The target is acyl carrier protein: MSNVEERVKKIVAEQLGVKEDIANDASFVDDLGADSLDTVELVMALEEEFECEIPDDEAEKITTVQQAIDYVAKNA

The starting nanobody, numbered sequentially along its chain, is: QVQLQESGGGLVQAGGSLRLSCAASGSIFSEYVMGWYRQAPGKQRELLASINSDGRTRYADSVKDRFTISRDNAKNTVYLQINSLKPEDTAVYYCNSLSADSSGKFSRYWGQGTQVTVSS

The two are predicted to dock like this:
Amino acid sequence: MSNVEERVKKIVAEQLGVKEDIANDASFVDDLGADSLDTVELVMALEEEFECEIPDDEAEKITTVQQAIDYVAKNA
Amino acid sequence: QVQLQESGGGLVQAGGSLRLSCAASGSIFSEYVMGWYRQAPGKQRELLASINSDGRTRYADSVKDRFTISRDNAKNTVYLQINSLKPEDTAVYYCNSLSADSSGKFSRYWGQGTQVTVSS
Repeated sequence: MSNVEERVKKIVAEQLGVKEDIANDASFVDDLGADSLDTVELVMALEEEFECEIPDDEAEKITTVQQAIDYVAKNA
Repeated sequence: QVQLQESGGGLVQAGGSLRLSCAASGSIFSEYVMGWYRQAPGKQRELLASINSDGRTRYADSVKDRFTISRDNAKNTVYLQINSLKPEDTAVYYCNSLSADSSGKFSRYWGQGTQVTVSS
């Protein structure tokens, strides 16, 4: 069984170069050091991993790890 | 503003291969994440492969053994090599670019698509 939280955190760690012990409320930019290209790459990596399309308006709202988990759990 | 033009689609027999091209113009190509999507009739569009500005690639599990994405920054072009084609791969294939500005606002552009038809 896949664990959405674990899969999301693995992607975040890989894309941002951080360790996988990531707080769910961590902000990609403020806490994990993401720049604007990192946020694009993260969104597309989530789309690829979960085989879904994330509309730009929704993607712009995904700024924390928990928000990414919530989106893909609801929409994937 | 970015303009994307796909080419290389067509009719091919099962087991065959095609190389799709996506030529980009307008913006700095190396600042965008590029992706290939497809949409079969009556189905949702799906991401197949992406390549970031560093050349790092990702693939959907359904195609990872058969498809290869690459980019040529000097030509502002992204390629999708699609091998061992099956009738189920019949779809319109779209090139896509995505970037974000310093405020986190996304800019996404799509090409018009190129038809791939795989006959049995």

All structures and outcomes here are computed predictions, with no binding measurements behind them.

The first candidate carries S99→A in CDR3, where the serine only grazes target V40. It ranks about the same as the starting design and is not kept. Alanine grazes V40 too, suggesting that the hydroxyl adds little. Elsewhere, binder V33 loses contact with target E41, and binder R58 loses its salt bridge to target E14.

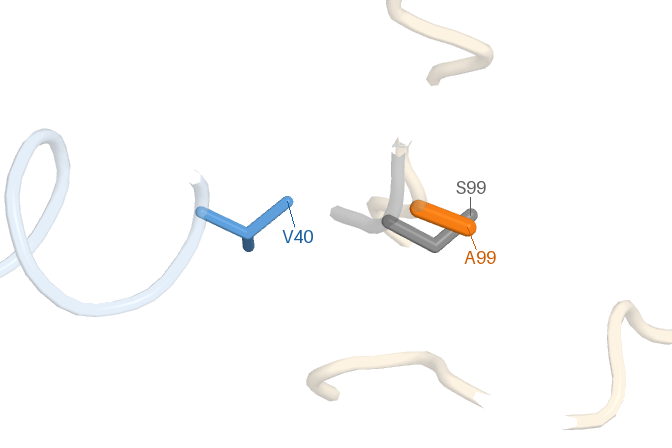
S99→A beside target V40, with the old side chain in gray, the new one in orange and target residues in blue. The close-ups each come from a single predicted structure, whose polar contacts are dashed; some don't hold up in repeat predictions, and the text doesn't count them.

R56→T replaces a CDR2 arginine that lightly brushes target E14 and Q15. The ranking is essentially unchanged, and the starting design stays. Threonine makes no steady contact, and binder R58 again loses its bridge to target E14. These peripheral contacts appear dispensable.

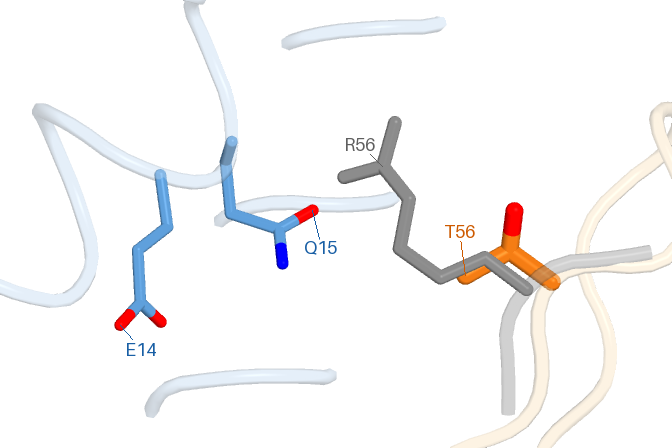
R56→T with target E14 and Q15.

Y32→R/L98→Y changes a CDR1 tyrosine with no steady target contact and a CDR3 leucine resting against target V40 and M44. This candidate ranks better and becomes the best design so far. R32 makes no steady contact either, while Y98 keeps the leucine's partners and reaches target V43. Fuller coverage of this hydrophobic helix face is a plausible reason, although the two substitutions are not separated. Nearby, binder R58 gives up target E14, A45 and E48, and binder R56 gains a salt bridge to target E41. Target E48 gains a backbone hydrogen bond with binder L47 but comes close to the like-charged binder E46.

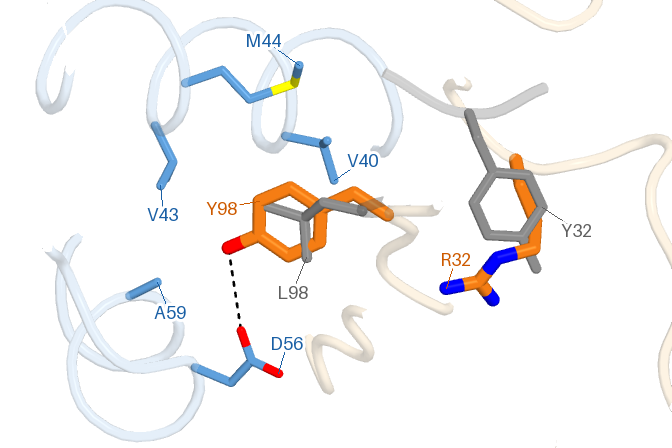
Y32→R/L98→Y with target V40, V43, M44, D56 and A59.

In CDR1, E31→F replaces a glutamate in slight contact with target L37. The model finds this candidate less likely to bind than the best design so far, and it is dropped. The ring only skims L37, so it probably buries little of its hydrophobic surface. The binder's L47 hydrogen bond and R56 salt bridge also disappear.

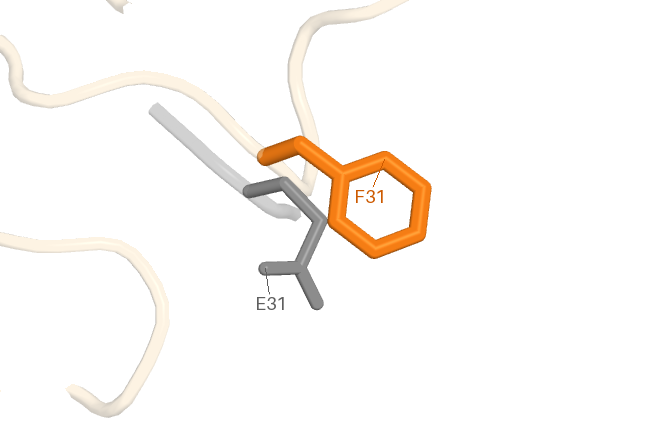
E31→F, with no target residue close enough to be drawn.

N52→S/S99→G shortens a CDR2 residue now just within reach of target E41 and a CDR3 residue at the edge of target V40. The pair ranks far lower and is discarded. The model cannot place this binder reliably. Serine may be too short to reach E41, or glycine may loosen CDR3 beside Y98, but the effects cannot be told apart.

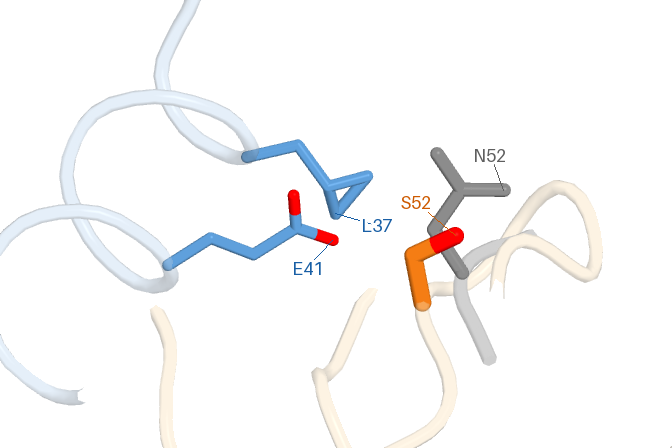
N52→S with target L37 and E41.

E31→G/D101→G removes acidic side chains from CDR1 and CDR3, which lightly touch target L37 and S36, respectively. It is predicted to be severely damaging and is not kept. No dependable binding arrangement emerges. Shedding negative charge might seem suitable for an acidic target, but the glycines may make the loops too flexible, and either could be responsible.

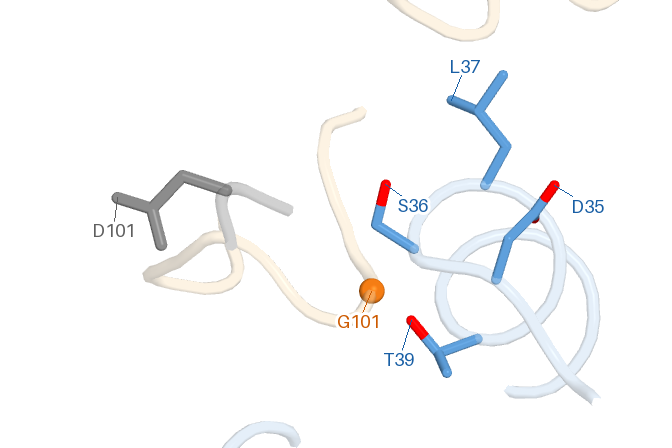
D101→G, laid onto the earlier design's pose, with target D35, S36, L37 and T39.

F106→N replaces the CDR3 phenylalanine that lies against target V40, V43, D56, A59 and E60 and forms a backbone hydrogen bond with E60. The candidate ranks much worse and is set aside. Its position on the target becomes uncertain. A small polar amide is probably a poor substitute for a ring that fills the largely nonpolar space between two target helices.

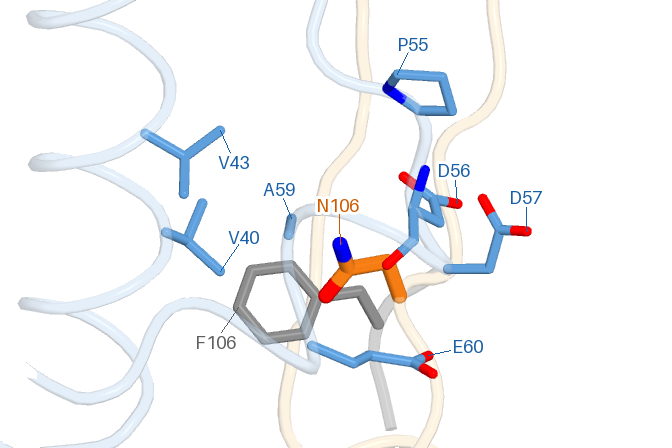
F106→N, laid onto the earlier design's pose, with target V40, V43, D56, A59 and E60.

G104→P/S107→P alters CDR3 on either side of F106, at residues that graze target E60 and D56, respectively. By the model, this candidate is far less likely to bind, and it is dropped. No reliable complex is predicted. Proline restricts the backbone and removes its amide hydrogen, so one or both substitutions may prevent the loop from presenting F106.

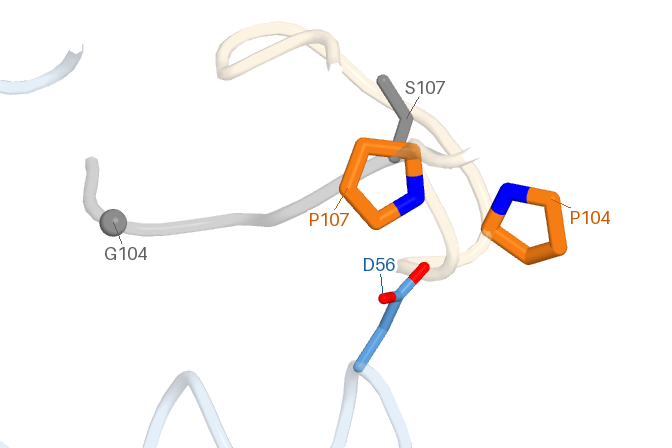
G104→P/S107→P, laid onto the earlier design's pose, with target D56.

Y98→S removes the CDR3 ring covering target V40, V43 and M44. It ranks lower, so the tyrosine stays. Serine has only faint contact with V40 and M44. Binder R45 gains a salt bridge to target E53, and binder R108 bonds to target D56 and the backbone of target I54. These polar gains apparently do not make up for the lost hydrophobic packing.

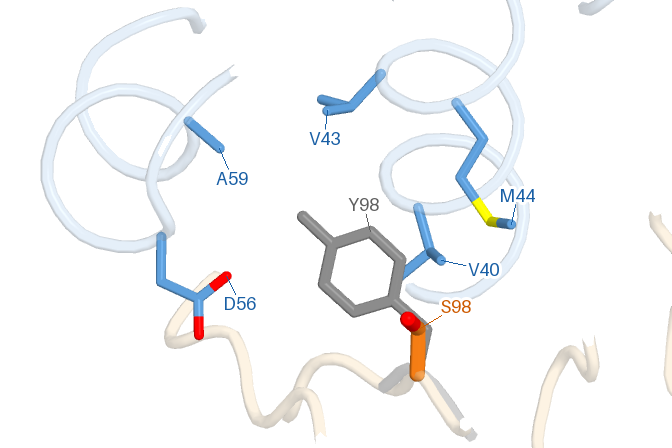
Y98→S with target V40, V43, M44, D56 and A59.

With F106→P, the ring spanning target V40, V43, D56, A59 and E60 gives way to proline. The substitution is predicted to be damaging and is not carried forward. Proline still lies against D56 and E60, but loses the nonpolar partners and the backbone hydrogen bond. It is probably too compact to reach across the site.

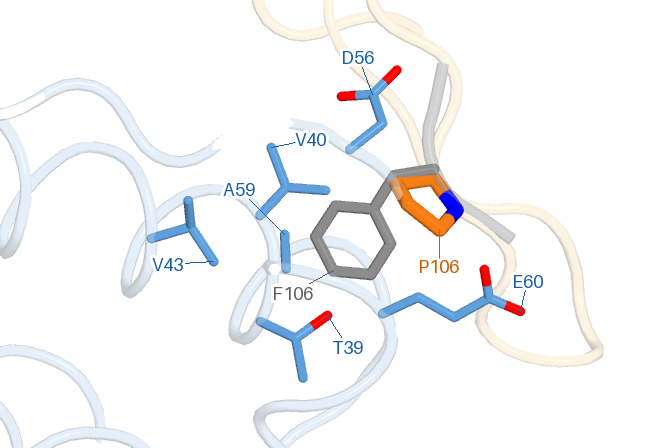
F106→P with target T39, V40, V43, D56, A59 and E60.

Y98→D puts aspartate in place of the tyrosine on target V40, V43 and M44. This candidate ranks far worse and is discarded. The model finds no convincing placement for it. Beyond losing the ring, the binder would have to bury a negative charge on a hydrophobic patch surrounded by acidic residues, which is likely to be costly.

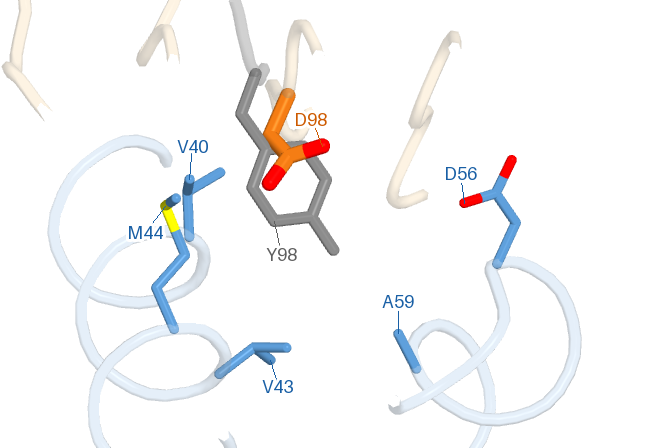
Y98→D with target V40, V43, M44, D56 and A59.

R58→L/S107→Y replaces a CDR2 arginine, now salt-bridged to target E41, and the CDR3 serine that brushes target D56. The pair ranks below the best design so far and is not kept. L58 trades the bridge for contact with target A45, while Y107 still only brushes D56. Binder S50 and A60 gain contacts with target M44 and E48, respectively, and binder R108 bridges to target D56, but the binder's L47 hydrogen bond is lost. The contacts do not show which substitution causes the decline.

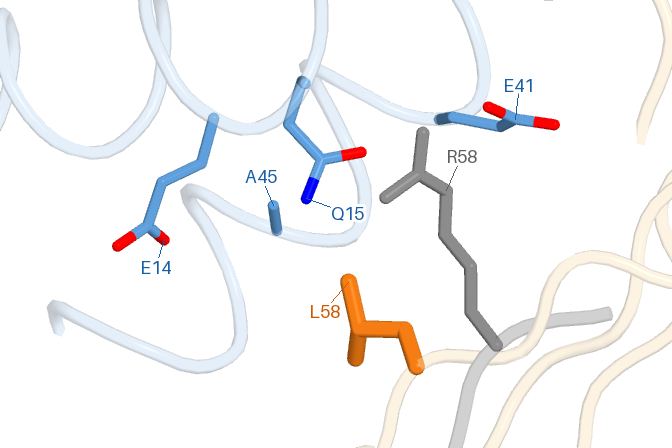
R58→L with target E14, Q15, E41 and A45.

R58→M changes the same arginine, with its bridge to target E41, on its own. It is predicted to be tolerated but brings no clear gain, so it is not adopted. Methionine makes no steady contact, while binder R45 bridges to target E53 and binder N52 meets target L37. The arginine's bridge thus seems unnecessary, and its loss alone is unlikely to explain the previous result.

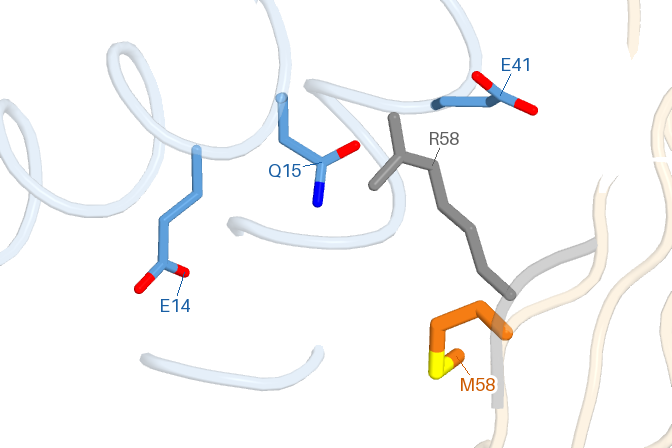
R58→M with target E14, Q15 and E41.

F106→L/S107→R changes both the CDR3 ring between the target helices and its neighbor at the fringe of target D56. This candidate ranks worse and is dropped. Leucine retains target A59, E60 and the backbone hydrogen bond, but loses V40, V43 and D56. R107 forms no salt bridge and merely skims D56. Reduced packing at position 106 would fit the other substitutions there, though the arginine may also contribute.

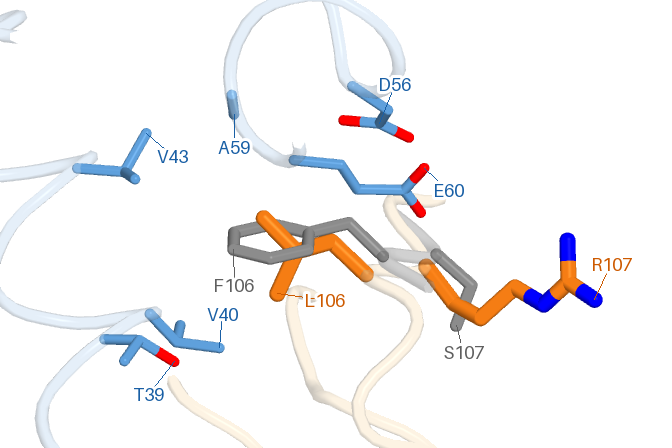
F106→L/S107→R with target T39, V40, V43, D56, A59 and E60.

S99→A is now tried alongside R32 and Y98, with the serine still grazing target V40. This time it ranks higher and is carried forward. Alanine's own contact remains slight, but binder N52 gains target L37 and binder K105 gains target E60. Binder E46 no longer sits close to target E48, while binder V33 and R56 lose target E41. A subtle adjustment of CDR3 next to Y98 could explain why the same substitution was neutral earlier.

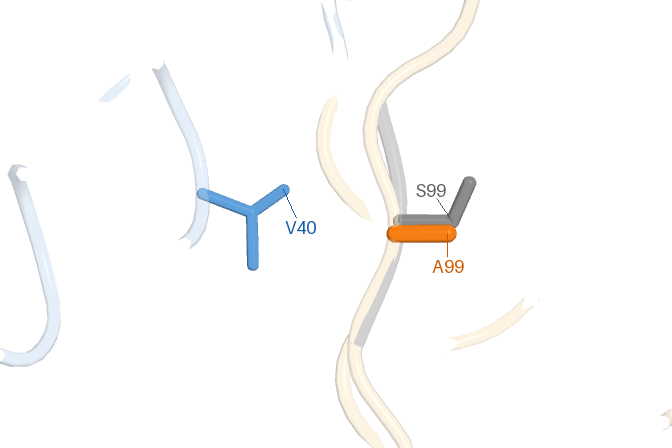
S99→A with target V40.

D54→A removes a CDR2 carboxylate lying at the edge of target L37. The substitution is predicted to be advantageous and joins the best design so far. Alanine has no steady contact, and binder R58 loses a hydrogen bond to target Q15. With no new contact to explain the gain, reduced repulsion from the acidic target is a reasonable inference.

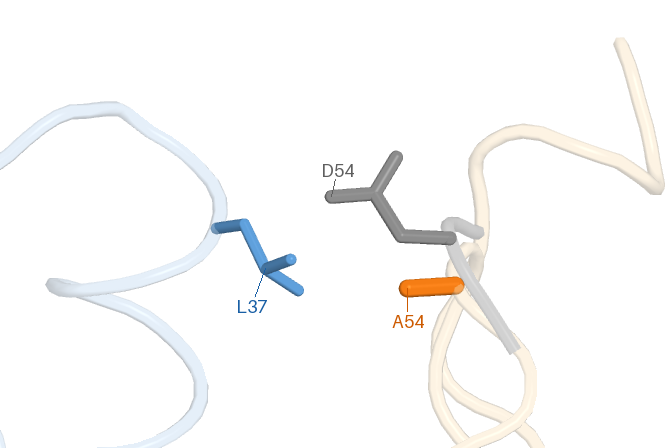
D54→A with target L37.

Y98→V substitutes a short, branched hydrophobic residue for the ring on target V40, V43 and M44. The candidate ranks far lower and is not kept. Valine holds only V40, and the rest of CDR3 suffers: D101 and R108 lose backbone hydrogen bonds with target S36 and D56, respectively, and F106 loses target T39. New contacts from binder Y37, L47 and R58 do not compensate. Position 98 seems to need reach as well as hydrophobicity, although size does not explain why serine's setback was milder.

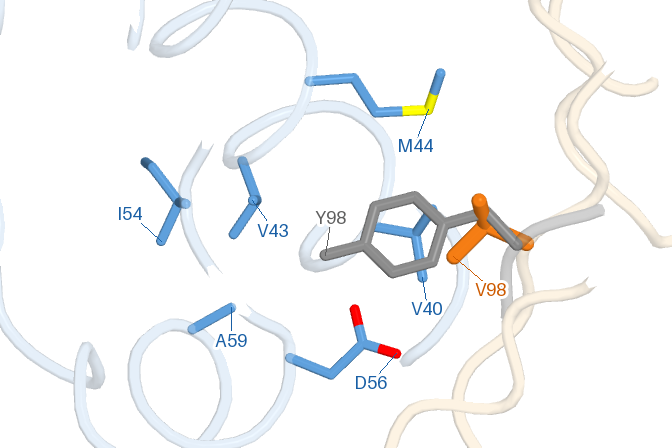
Y98→V with target V40, V43, M44, I54, D56 and A59.

R56→K exchanges a CDR2 arginine that now has no steady target contact for another basic residue. The ranking holds about level, and the arginine is retained. Lysine makes no steady contact either. Together with the threonine result, this suggests a permissive position.

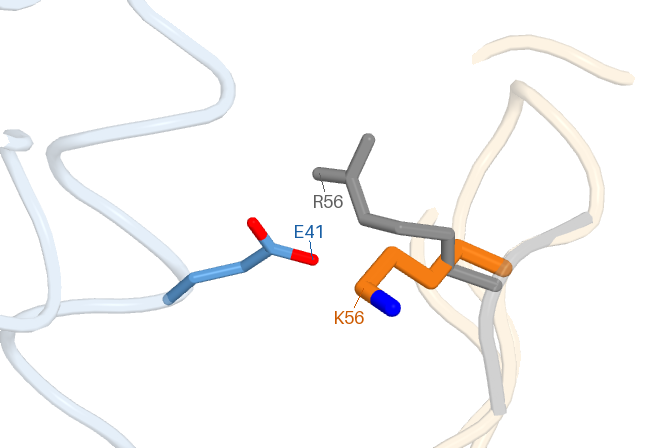
R56→K with target E41.

I28→F/R58→T changes a CDR1 isoleucine with no steady contact and the CDR2 arginine, which by now only brushes target Q15 and E48. The model rates this candidate more likely to bind, and both substitutions are kept. Neither new residue touches the target steadily, so the contacts do not explain the gain or assign it to either one.

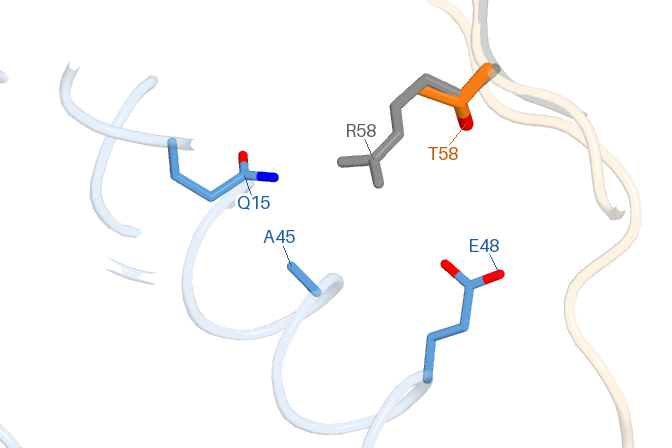
R58→T with target Q15, A45 and E48.

The best design overall combines I28→F/Y32→R/D54→A/R58→T/L98→Y/S99→A. It ranks far better than the starting design, and its interface is predicted with confidence.

Its sequence is: QVQLQESGGGLVQAGGSLRLSCAASGSFFSERVMGWYRQAPGKQRELLASINSAGRTTYADSVKDRFTISRDNAKNTVYLQINSLKPEDTAVYYCNSYAADSSGKFSRYWGQGTQVTVSS

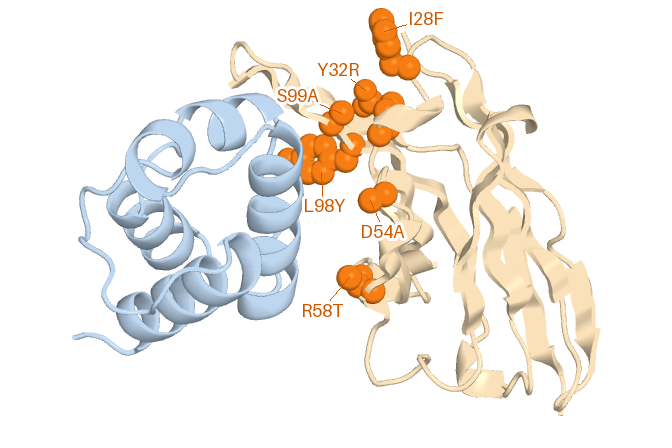
The final complex, with the target in pale blue, the binder in pale orange and side chains that differ from the start as orange spheres.

The predictions favor a binder that covers the target's hydrophobic patch with two large aromatic side chains from CDR3. Y98 lies on target V40, V43 and M44, while F106 spans target T39, V40, V43, D56, A59 and E60 and forms a backbone hydrogen bond with E60. Binder V33 and L47 add smaller nonpolar contacts around target M44.

Around this core, the favored design meets the acidic rim with basic and polar residues. Binder R45 and R108 form salt bridges with target E53 and E47, respectively, and binder N52 hydrogen-bonds to target E41 while touching target L37. Backbone hydrogen bonds link binder D101 to target S36 and binder R108 to target D56. Of these polar positions, none is tested by a single substitution, so their individual importance is uncertain.

Alanine is favored at binder position 54, and at 99 once R32 and Y98 are present, while positions 56 and 58 do not appear to need arginine. The predictions argue against smaller, polar or acidic replacements for the two aromatic residues, and against phenylalanine at position 31. They also discourage new glycines or prolines in CDR3, although most of those were tried together with another substitution.